Client: How can a nanobody grip a surface where greasy side chains sit among charged ones, without burying a charge unpartnered? My target is the biotin carboxyl carrier protein of acetyl-CoA carboxylase from Pseudomonadota, possibly just one domain.

Target sequence: MLEVTAPFVGIFYRAPRPGAPPYIEVGSQVVEDTTIGIIEVMKLMNAVRAEARGTVVEILVADGAVVEYGQALVRISRGAQRG

Starting nanobody: QVQLQESGGGLVQAGGSLRLSCAASGSTSSIALMGWYRQAPGKEREFVAAISRGGSTLYADSVKGRFTISRDNAKNTVYLQMNSLKPEDTAVYYCAVGIGGYFGEQYWGQGTQVTVSS

Here is the predicted structure of the unmutated complex.
Amino acid sequence: MLEVTAPFVGIFYRAPRPGAPPYIEVGSQVVEDTTIGIIEVMKLMNAVRAEARGTVVEILVADGAVVEYGQALVRISRGAQRG
Amino acid sequence: QVQLQESGGGLVQAGGSLRLSCAASGSTSSIALMGWYRQAPGKEREFVAAISRGGSTLYADSVKGRFTISRDNAKNTVYLQMNSLKPEDTAVYYCAVGIGGYFGEQYWGQGTQVTVSS
């Protein structure tokens, strides 16, 4: 089990803009450069990459929540068991 | 509903230091982030540094090791300590705050001029 953590402080969003579908959901398959969300720092939007291959098993932060450096955002299972 | 008052800008020789301050007032409980941008003549506004209420920081690569952002939560005030200043740091420095929530509002100060002479 791997955690994707916040590389810096900001406001976490699951989608690139209001009304857009989320980048990932629980059950999504990801690879290293898959975008899992964005962190906004003072209106600068920064993509967060999975940086691992696997299946999303949990999304740990709410859309629009403030995240701190090192805070876990998403849990990924590397085993391709069930979706 | 958030007002920002900046201070601390001025003229300084290369290698010198300045400390910028920005006090927030109004609806300050919703402020998620406080920080600084700068804009030099003829250039795009660029991010300098930000700090969360919890103290996590982010710096632009161009200022890492020379600038330190800090905040006093009791005073809703953010500071930027600028050391080892270079002529390329010359810009109008803007205080900014970001409101938490879904694609929330941001507020800007009027800017303070920092001029670094060689």
């Amino acid at each position: 089990m791997l955690e994707v953590t916040a590389p810096f402080v900001g406001i976490f969003y699951r989608a690139p803009r209001p009304g857009a579908p989320p980048y990932i959901e629980v059950g999504s398959q990801v690879v290293e450069d898959t975008t899992i969300g964005i962190i906004e720092v003072m209106k600068l939007m920064n993509a967060v990459r999975a940086e691992a291959r696997g299946t999303v098993v949990e999304i740990l932060v709410a859309d629009g929540a403030v995240v701190e450096y090192g805070q876990a955002l998403v849990r990924i299972s590397r085993g391709a068991q069930r979706g | 509903q958030v007002q920002l008052q900046e201070s601390g800008g001025g003229l300084v020789q290369a290698g010198g230091s300045l400390r910028l301050s920005c006090a927030a007032s109004g609806s300050t409980s919703s402020i998620a982030l406080m920080g600084w941008y700068r804009q030099a003549p003829g250039k795009e506004r660029e991010f300098v540094a930000a700090i969360s209420r919890g103290g996590s920081t982010l710096y632009a690569d161009s200022v890492k090791g020379r600038f330190t952002i800090s905040r006093d939560n009791a005073k809703n005030t953010v500071y930027l300590q600028m050391n080892s200043l270079k002529p390329e740091d010359t810009a109008v420095y803007y205080c900014a705050v970001g409101i938490g929530g879904y694609f929330g509002e941001q507020y800007w100060g009027q800017g303070t001029q920092v001029t670094v002479s060689s």

Consultant: It has to match both shape and polarity. All the structures and binding effects discussed here are computed predictions, not laboratory measurements. Numbering runs sequentially along each chain, without an antibody scheme, and substitutions are always in the binder. Each design is built on and compared with the baseline, the best so far.

Client: What about A32Y? This CDR1 alanine only grazes target I11 and V66.

Consultant: It is expected to hurt. No reliable binding arrangement emerges, so contacts cannot explain why, though tyrosine may be too large here.

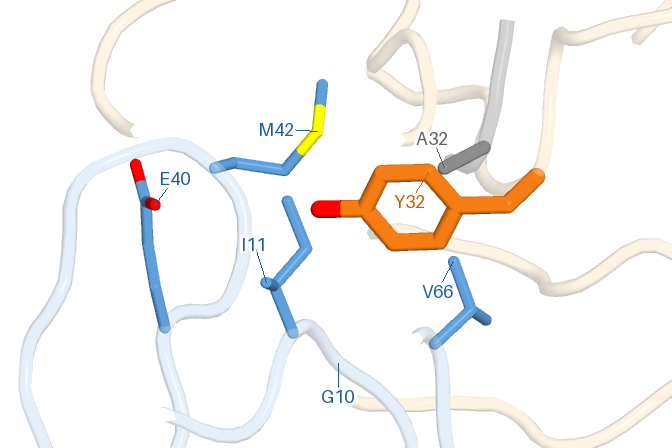
A32Y near target I11 and V66, with the old side chain gray, the new one orange and target residues blue. Throughout, dashed lines are the polar contacts of just the one model drawn; only those that persist from model to model count as bonds in the text.

Client: And L58N+F103G? In CDR2, L58 rests against target F8 and V41. In CDR3, F103 contacts target Y13, R17, P18 and M45, and its backbone hydrogen-bonds to that tyrosine.

Consultant: The pair is computed to be unfavorable, and the binder's placement becomes uncertain. Removing two hydrophobic side chains probably costs packing, but I cannot divide the blame.

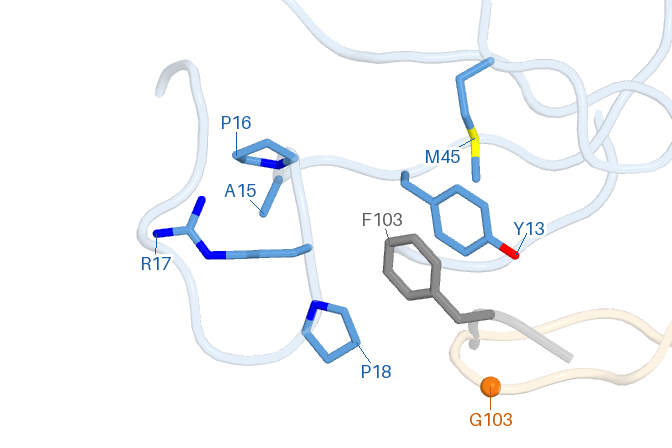
F103G beside target Y13, R17, P18 and M45.

Client: G104 in CDR3 makes a backbone hydrogen bond to target K43. What does G104R do?

Consultant: That is expected to hurt. The complex is no longer well defined; perhaps the loop needs glycine's small size or flexibility.

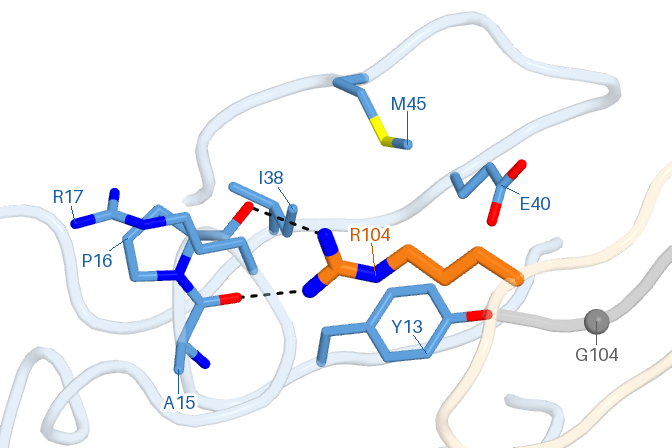
G104R with target Y13, R17, E40 and M45.

Client: Suppose L58A alone trims the leucine lying against target F8 and V41?

Consultant: The computed effect is unfavorable, with no dependable placement. Alanine is presumably too short to cover that hydrophobic patch.

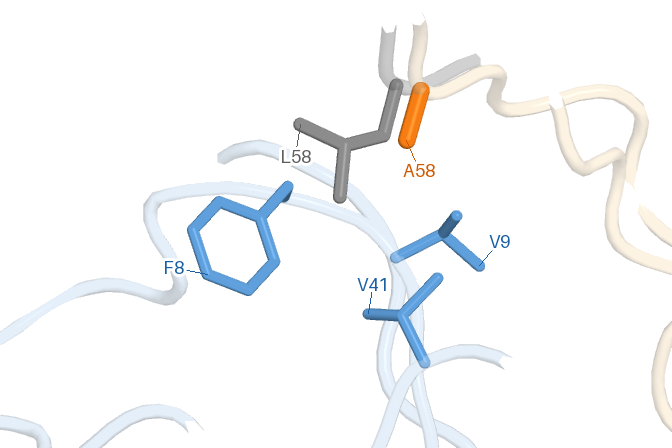
L58A near target F8, V9 and V41.

Client: How about L33I+S52F? L33 in CDR1 touches target M42, and S52 in CDR2 hydrogen-bonds to target E68.

Consultant: Together they are expected to hurt. The new contacts are uncertain. Phenylalanine cannot replace serine's hydrogen bond, although either substitution could be responsible.

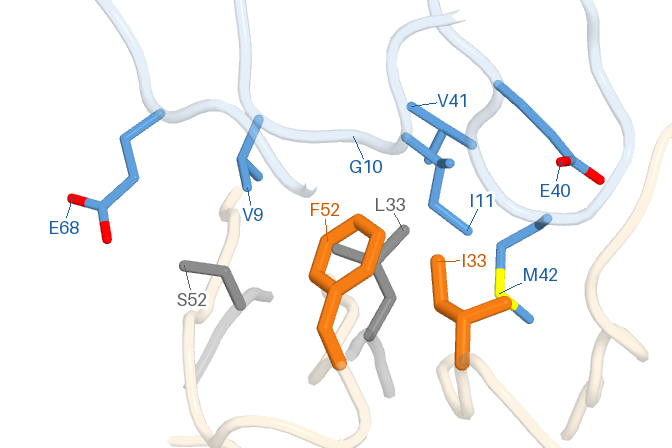
L33I+S52F with target V9, M42 and E68.

Client: Consider G101Y+Q106W in CDR3. The G101 backbone hydrogen-bonds to target Y13 and G64, while Q106 leans on target K43.

Consultant: This design is computed to be unfavorable and yields no convincing complex. One or both large rings may crowd the loop.

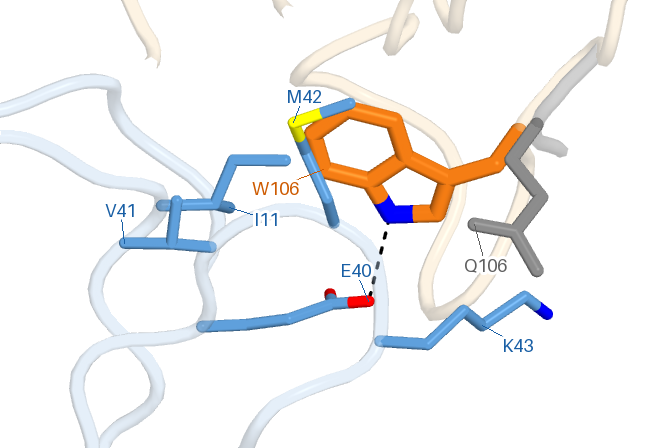
Q106W near target M42 and K43.

Client: What of T57W+Q106L? T57 in CDR2 just brushes target V9, and Q106 has that contact with target K43.

Consultant: This is expected to help, and both enter the baseline. W57 still hardly meets the target, whereas L106 lies against target M42 and K43. Elsewhere, binder A50 meets target M42, Y102 hydrogen-bonds to target D63, and F103 reaches target P16. Leucine plausibly suits methionine and lysine's hydrocarbon stem, but its contribution is not isolated.

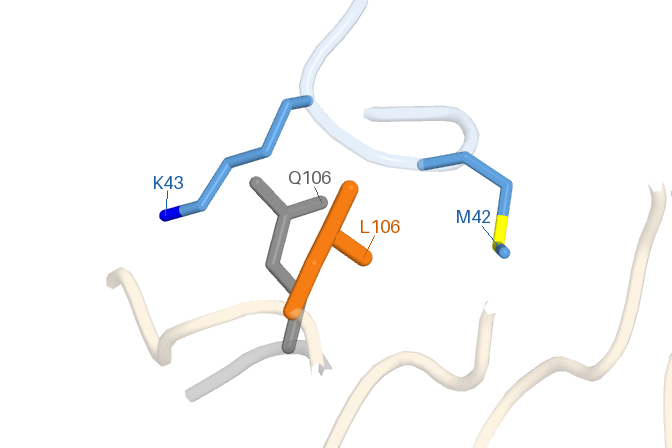
Q106L beside target M42 and K43.

Client: Then F103R+L106Q? F103 now sits against target Y13, P16, R17, P18, I38 and M45, and L106 against target M42 and K43.

Consultant: The combination is expected to hurt. Q106 keeps both neighbors. R103 retains the backbone bond to target Y13 and adds a hydrogen bond to the backbone of target A15, but packs only against the tyrosine. Losing the broad aromatic contact is the likelier cause.

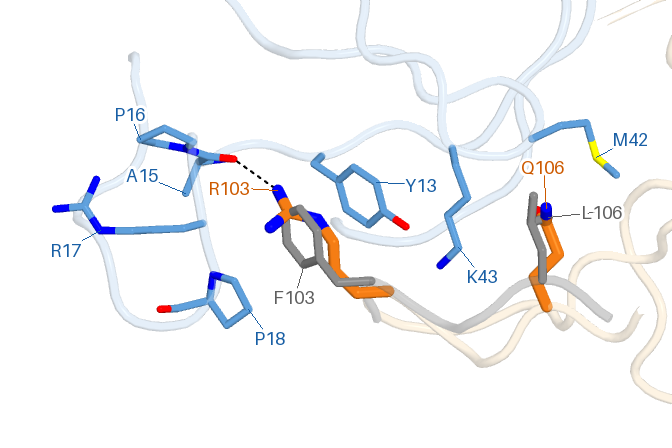
F103R+L106Q with target Y13, A15, P18, M42 and K43.

Client: L33 currently touches target V9 and M42. How does L33F fare?

Consultant: It is computed to be unfavorable. No trustworthy arrangement results, and I can only suspect that the rigid ring fits poorly in leucine's space.

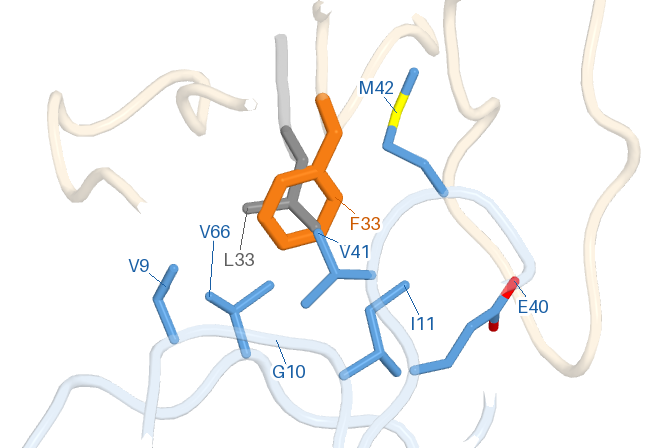
L33F near target V9, I11 and M42.

Client: And Y102S? This CDR3 tyrosine contacts target Y13, P18 and D63, hydrogen-bonding to the aspartate.

Consultant: Predicted binding is essentially unchanged, so the baseline keeps Y102. S102 makes a backbone hydrogen bond to target Y13, and G104 gains one to target E40. Meanwhile L33 loses target V9, and F103 loses target I38 and M45. The gains may offset the losses, and the ring appears dispensable.

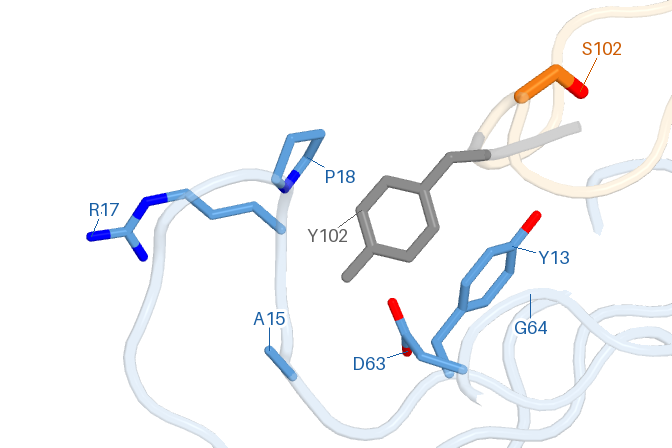
Y102S beside target Y13, P18 and D63.

Client: G98 in CDR3 scarcely reaches target M42. What happens with G98R?

Consultant: It is computed to be favorable and joins the baseline. R98 lies against target I11, hydrogen-bonds to target Y13 and forms a salt bridge with target E40, although F103 loses target I38. Arginine seems to suit this mixed patch, offering a hydrocarbon stem and a positive tip.

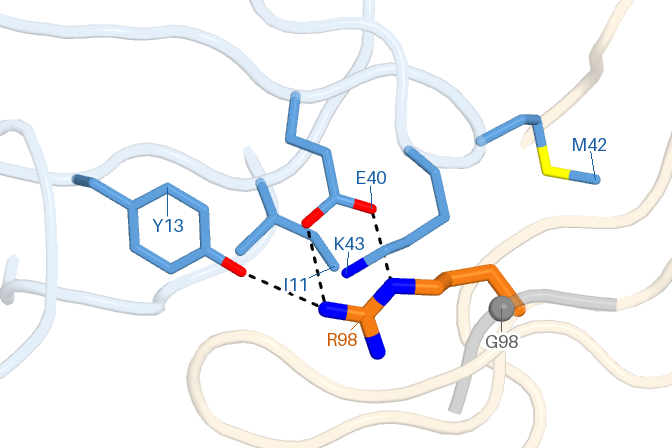
G98R with target I11, Y13 and E40.

Client: What about R98T+G104Y? It replaces that arginine and the glycine whose backbone bonds to target K43.

Consultant: That is expected to hurt badly. T98 merely grazes target M42. Y104 touches target I11 and makes backbone bonds to target Y13 and K43. L33 trades target V9 for V41, and F103 loses target P16. The missing salt bridge probably matters, though tyrosine may also disturb the loop.

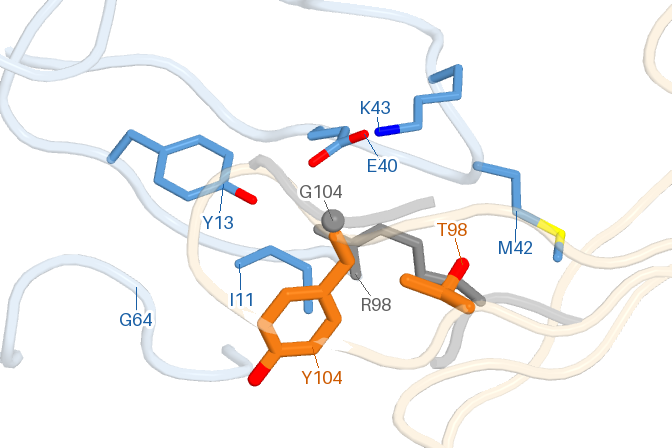
R98T+G104Y near target I11, Y13, E40 and K43.

Client: And A96T+F103W? A96, at the base of CDR3, skims target M42. F103 contacts target Y13, P16, R17, P18 and M45.

Consultant: The computed effect is favorable, so both are carried forward. T96 remains marginal, W103 keeps the same partners and backbone bond, and Y102 loses a contact with target G64. The larger ring may cover the patch better, but the contacts do not settle which substitution helps.

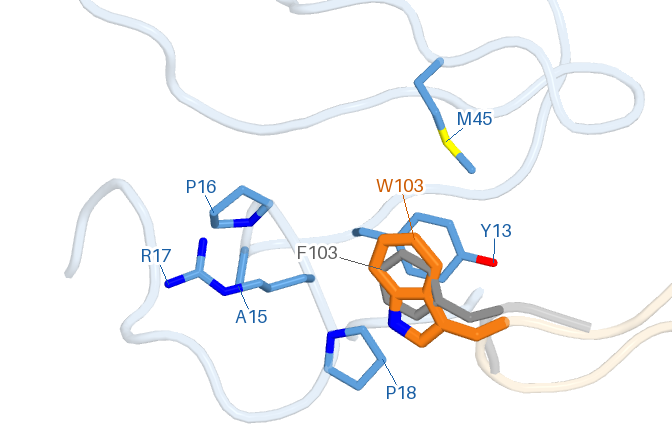
F103W beside target Y13, P16, R17, P18 and M45.

Client: With W103 on that patch and L106 against target M42 and K43, what does W103V+L106F do?

Consultant: It is computed to be strongly unfavorable. F106 keeps both partners, but V103 makes no lasting contact. G104 loses its bond to target K43, while R98 gains target M42. Valine is probably too short to stand in for the ring, though F106 may share the blame.

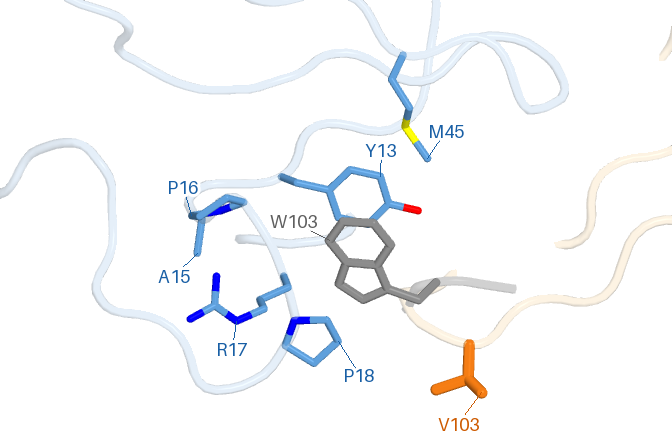
W103V with target Y13, R17 and P18.

Client: What about L33I by itself, where leucine meets target V9 and M42?

Consultant: It is expected to hurt. I33 keeps target M42 but touches target G10 in place of V9, and Y102 regains target G64. Given the phenylalanine result too, shape seems to matter here beyond hydrophobicity.

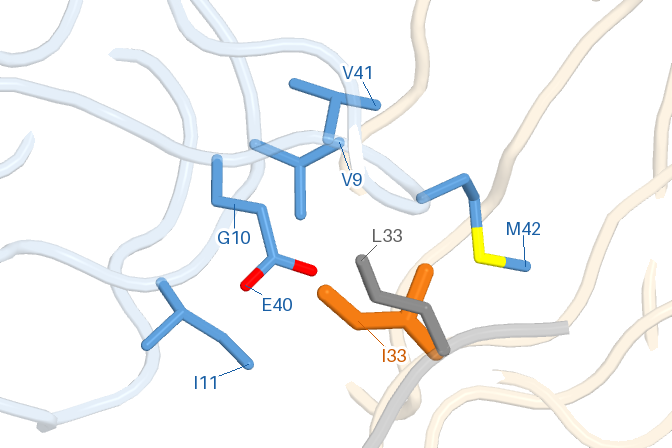
L33I near target V9, G10 and M42.

Client: And R98L, replacing the arginine that engages target I11, Y13 and E40?

Consultant: That is computed to be unfavorable. L98 preserves the packing with target I11 but neither polar interaction, and L33 loses target V9. This suggests that arginine's charged tip supplies something bulk alone cannot.

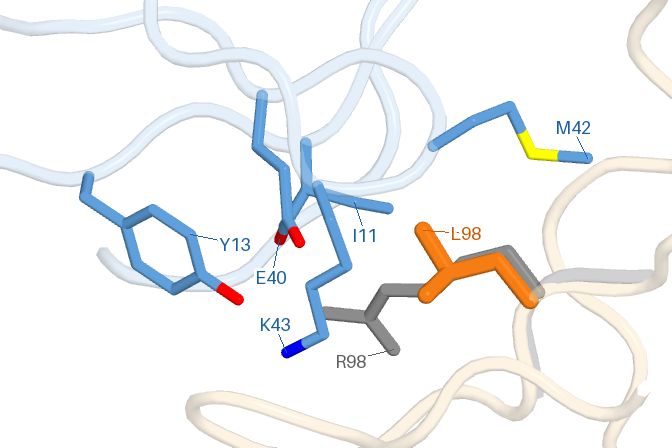
R98L beside target I11, Y13 and E40.

Client: How does L58N+W103G do? L58 covers target F8 and V41; W103 spans target Y13, P16, R17, P18 and M45.

Consultant: The pair is expected to hurt. N58 retains only target F8, and G103 just brushes target Y13 and K43. Y102 loses its hydrogen bond to target D63, and R98 ends up near the like charge of target K43. Reduced packing at both positions is a plausible cause.

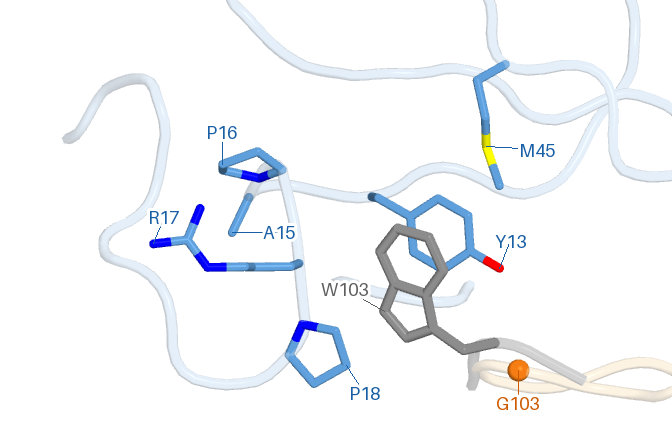
W103G with target Y13, R17, P18 and M45.

Client: Consider G35D+G55P. G35 in CDR1 lightly touches target M42, as G55 in CDR2 does target E68.

Consultant: This is expected to hurt severely, and no credible complex remains to inspect. Aspartate might bury a charge beside the methionine, or proline might distort the CDR2 turn.

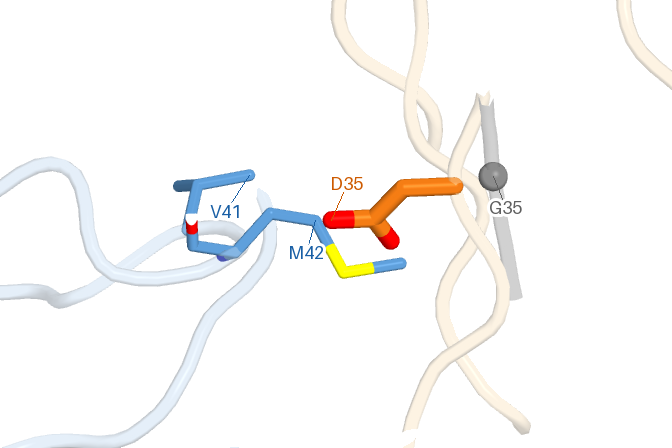
G35D, laid onto the earlier design's pose, near target V41 and M42.

Client: What about Y102K? The tyrosine still contacts target Y13 and P18 and hydrogen-bonds to target D63.

Consultant: It is expected to help and becomes part of the baseline. K102 lies along target Y13, D63 and G64, forming a salt bridge with the aspartate, while W103 loses target P16 and M45. Since serine makes little difference here, the gain likely comes from charge pairing.

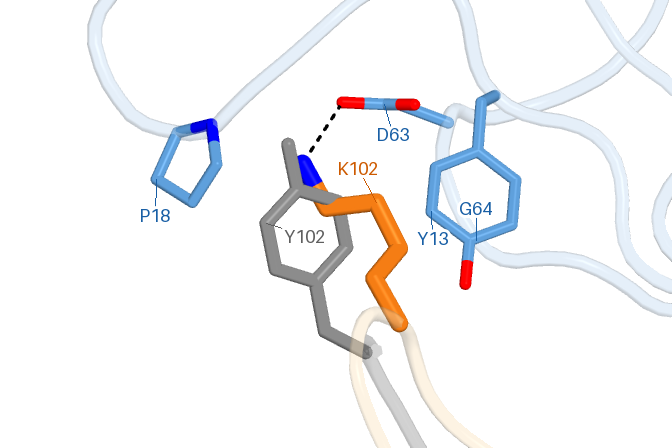
Y102K beside target Y13, P18, D63 and G64.

Client: Which design is best overall?

Consultant: The one carrying T57W+A96T+G98R+Y102K+F103W+Q106L. Its binding is computed to be far more favorable than the starting nanobody's, and its interface is predicted with confidence.

Its sequence: QVQLQESGGGLVQAGGSLRLSCAASGSTSSIALMGWYRQAPGKEREFVAAISRGGSWLYADSVKGRFTISRDNAKNTVYLQMNSLKPEDTAVYYCTVRIGGKWGELYWGQGTQVTVSS

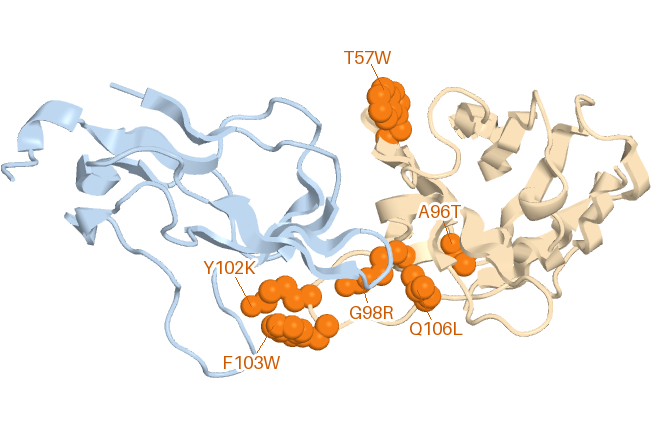
The whole final complex, with the target pale blue, the binder pale orange and side chains that differ from the start as orange spheres.

Client: So what does this target want from a binder?

Consultant: The predictions favor positive CDR3 side chains that reach its acids: R98 for target E40 and K102 for target D63. They also favor an aromatic ring at binder position 103, against target Y13, R17 and P18.

On the hydrophobic surface, they prefer L33 against target V9 and M42, and L58 against target F8 and V41. Binder F47, A50 and L106 also surround target M42, while binder Y37 hydrogen-bonds to its backbone. Binder S52 and S56 offer small hydroxyl partners to target E68. W57 and T96 come along in pairs, with no separate evidence of benefit.

The predictions argue against shrinking binder positions 58 and 103, reshaping L33, removing the charge of R98, or putting bulk at A32 or G104. Replacing binder G35, G55 or G101 also looks risky, though that evidence comes only from paired substitutions.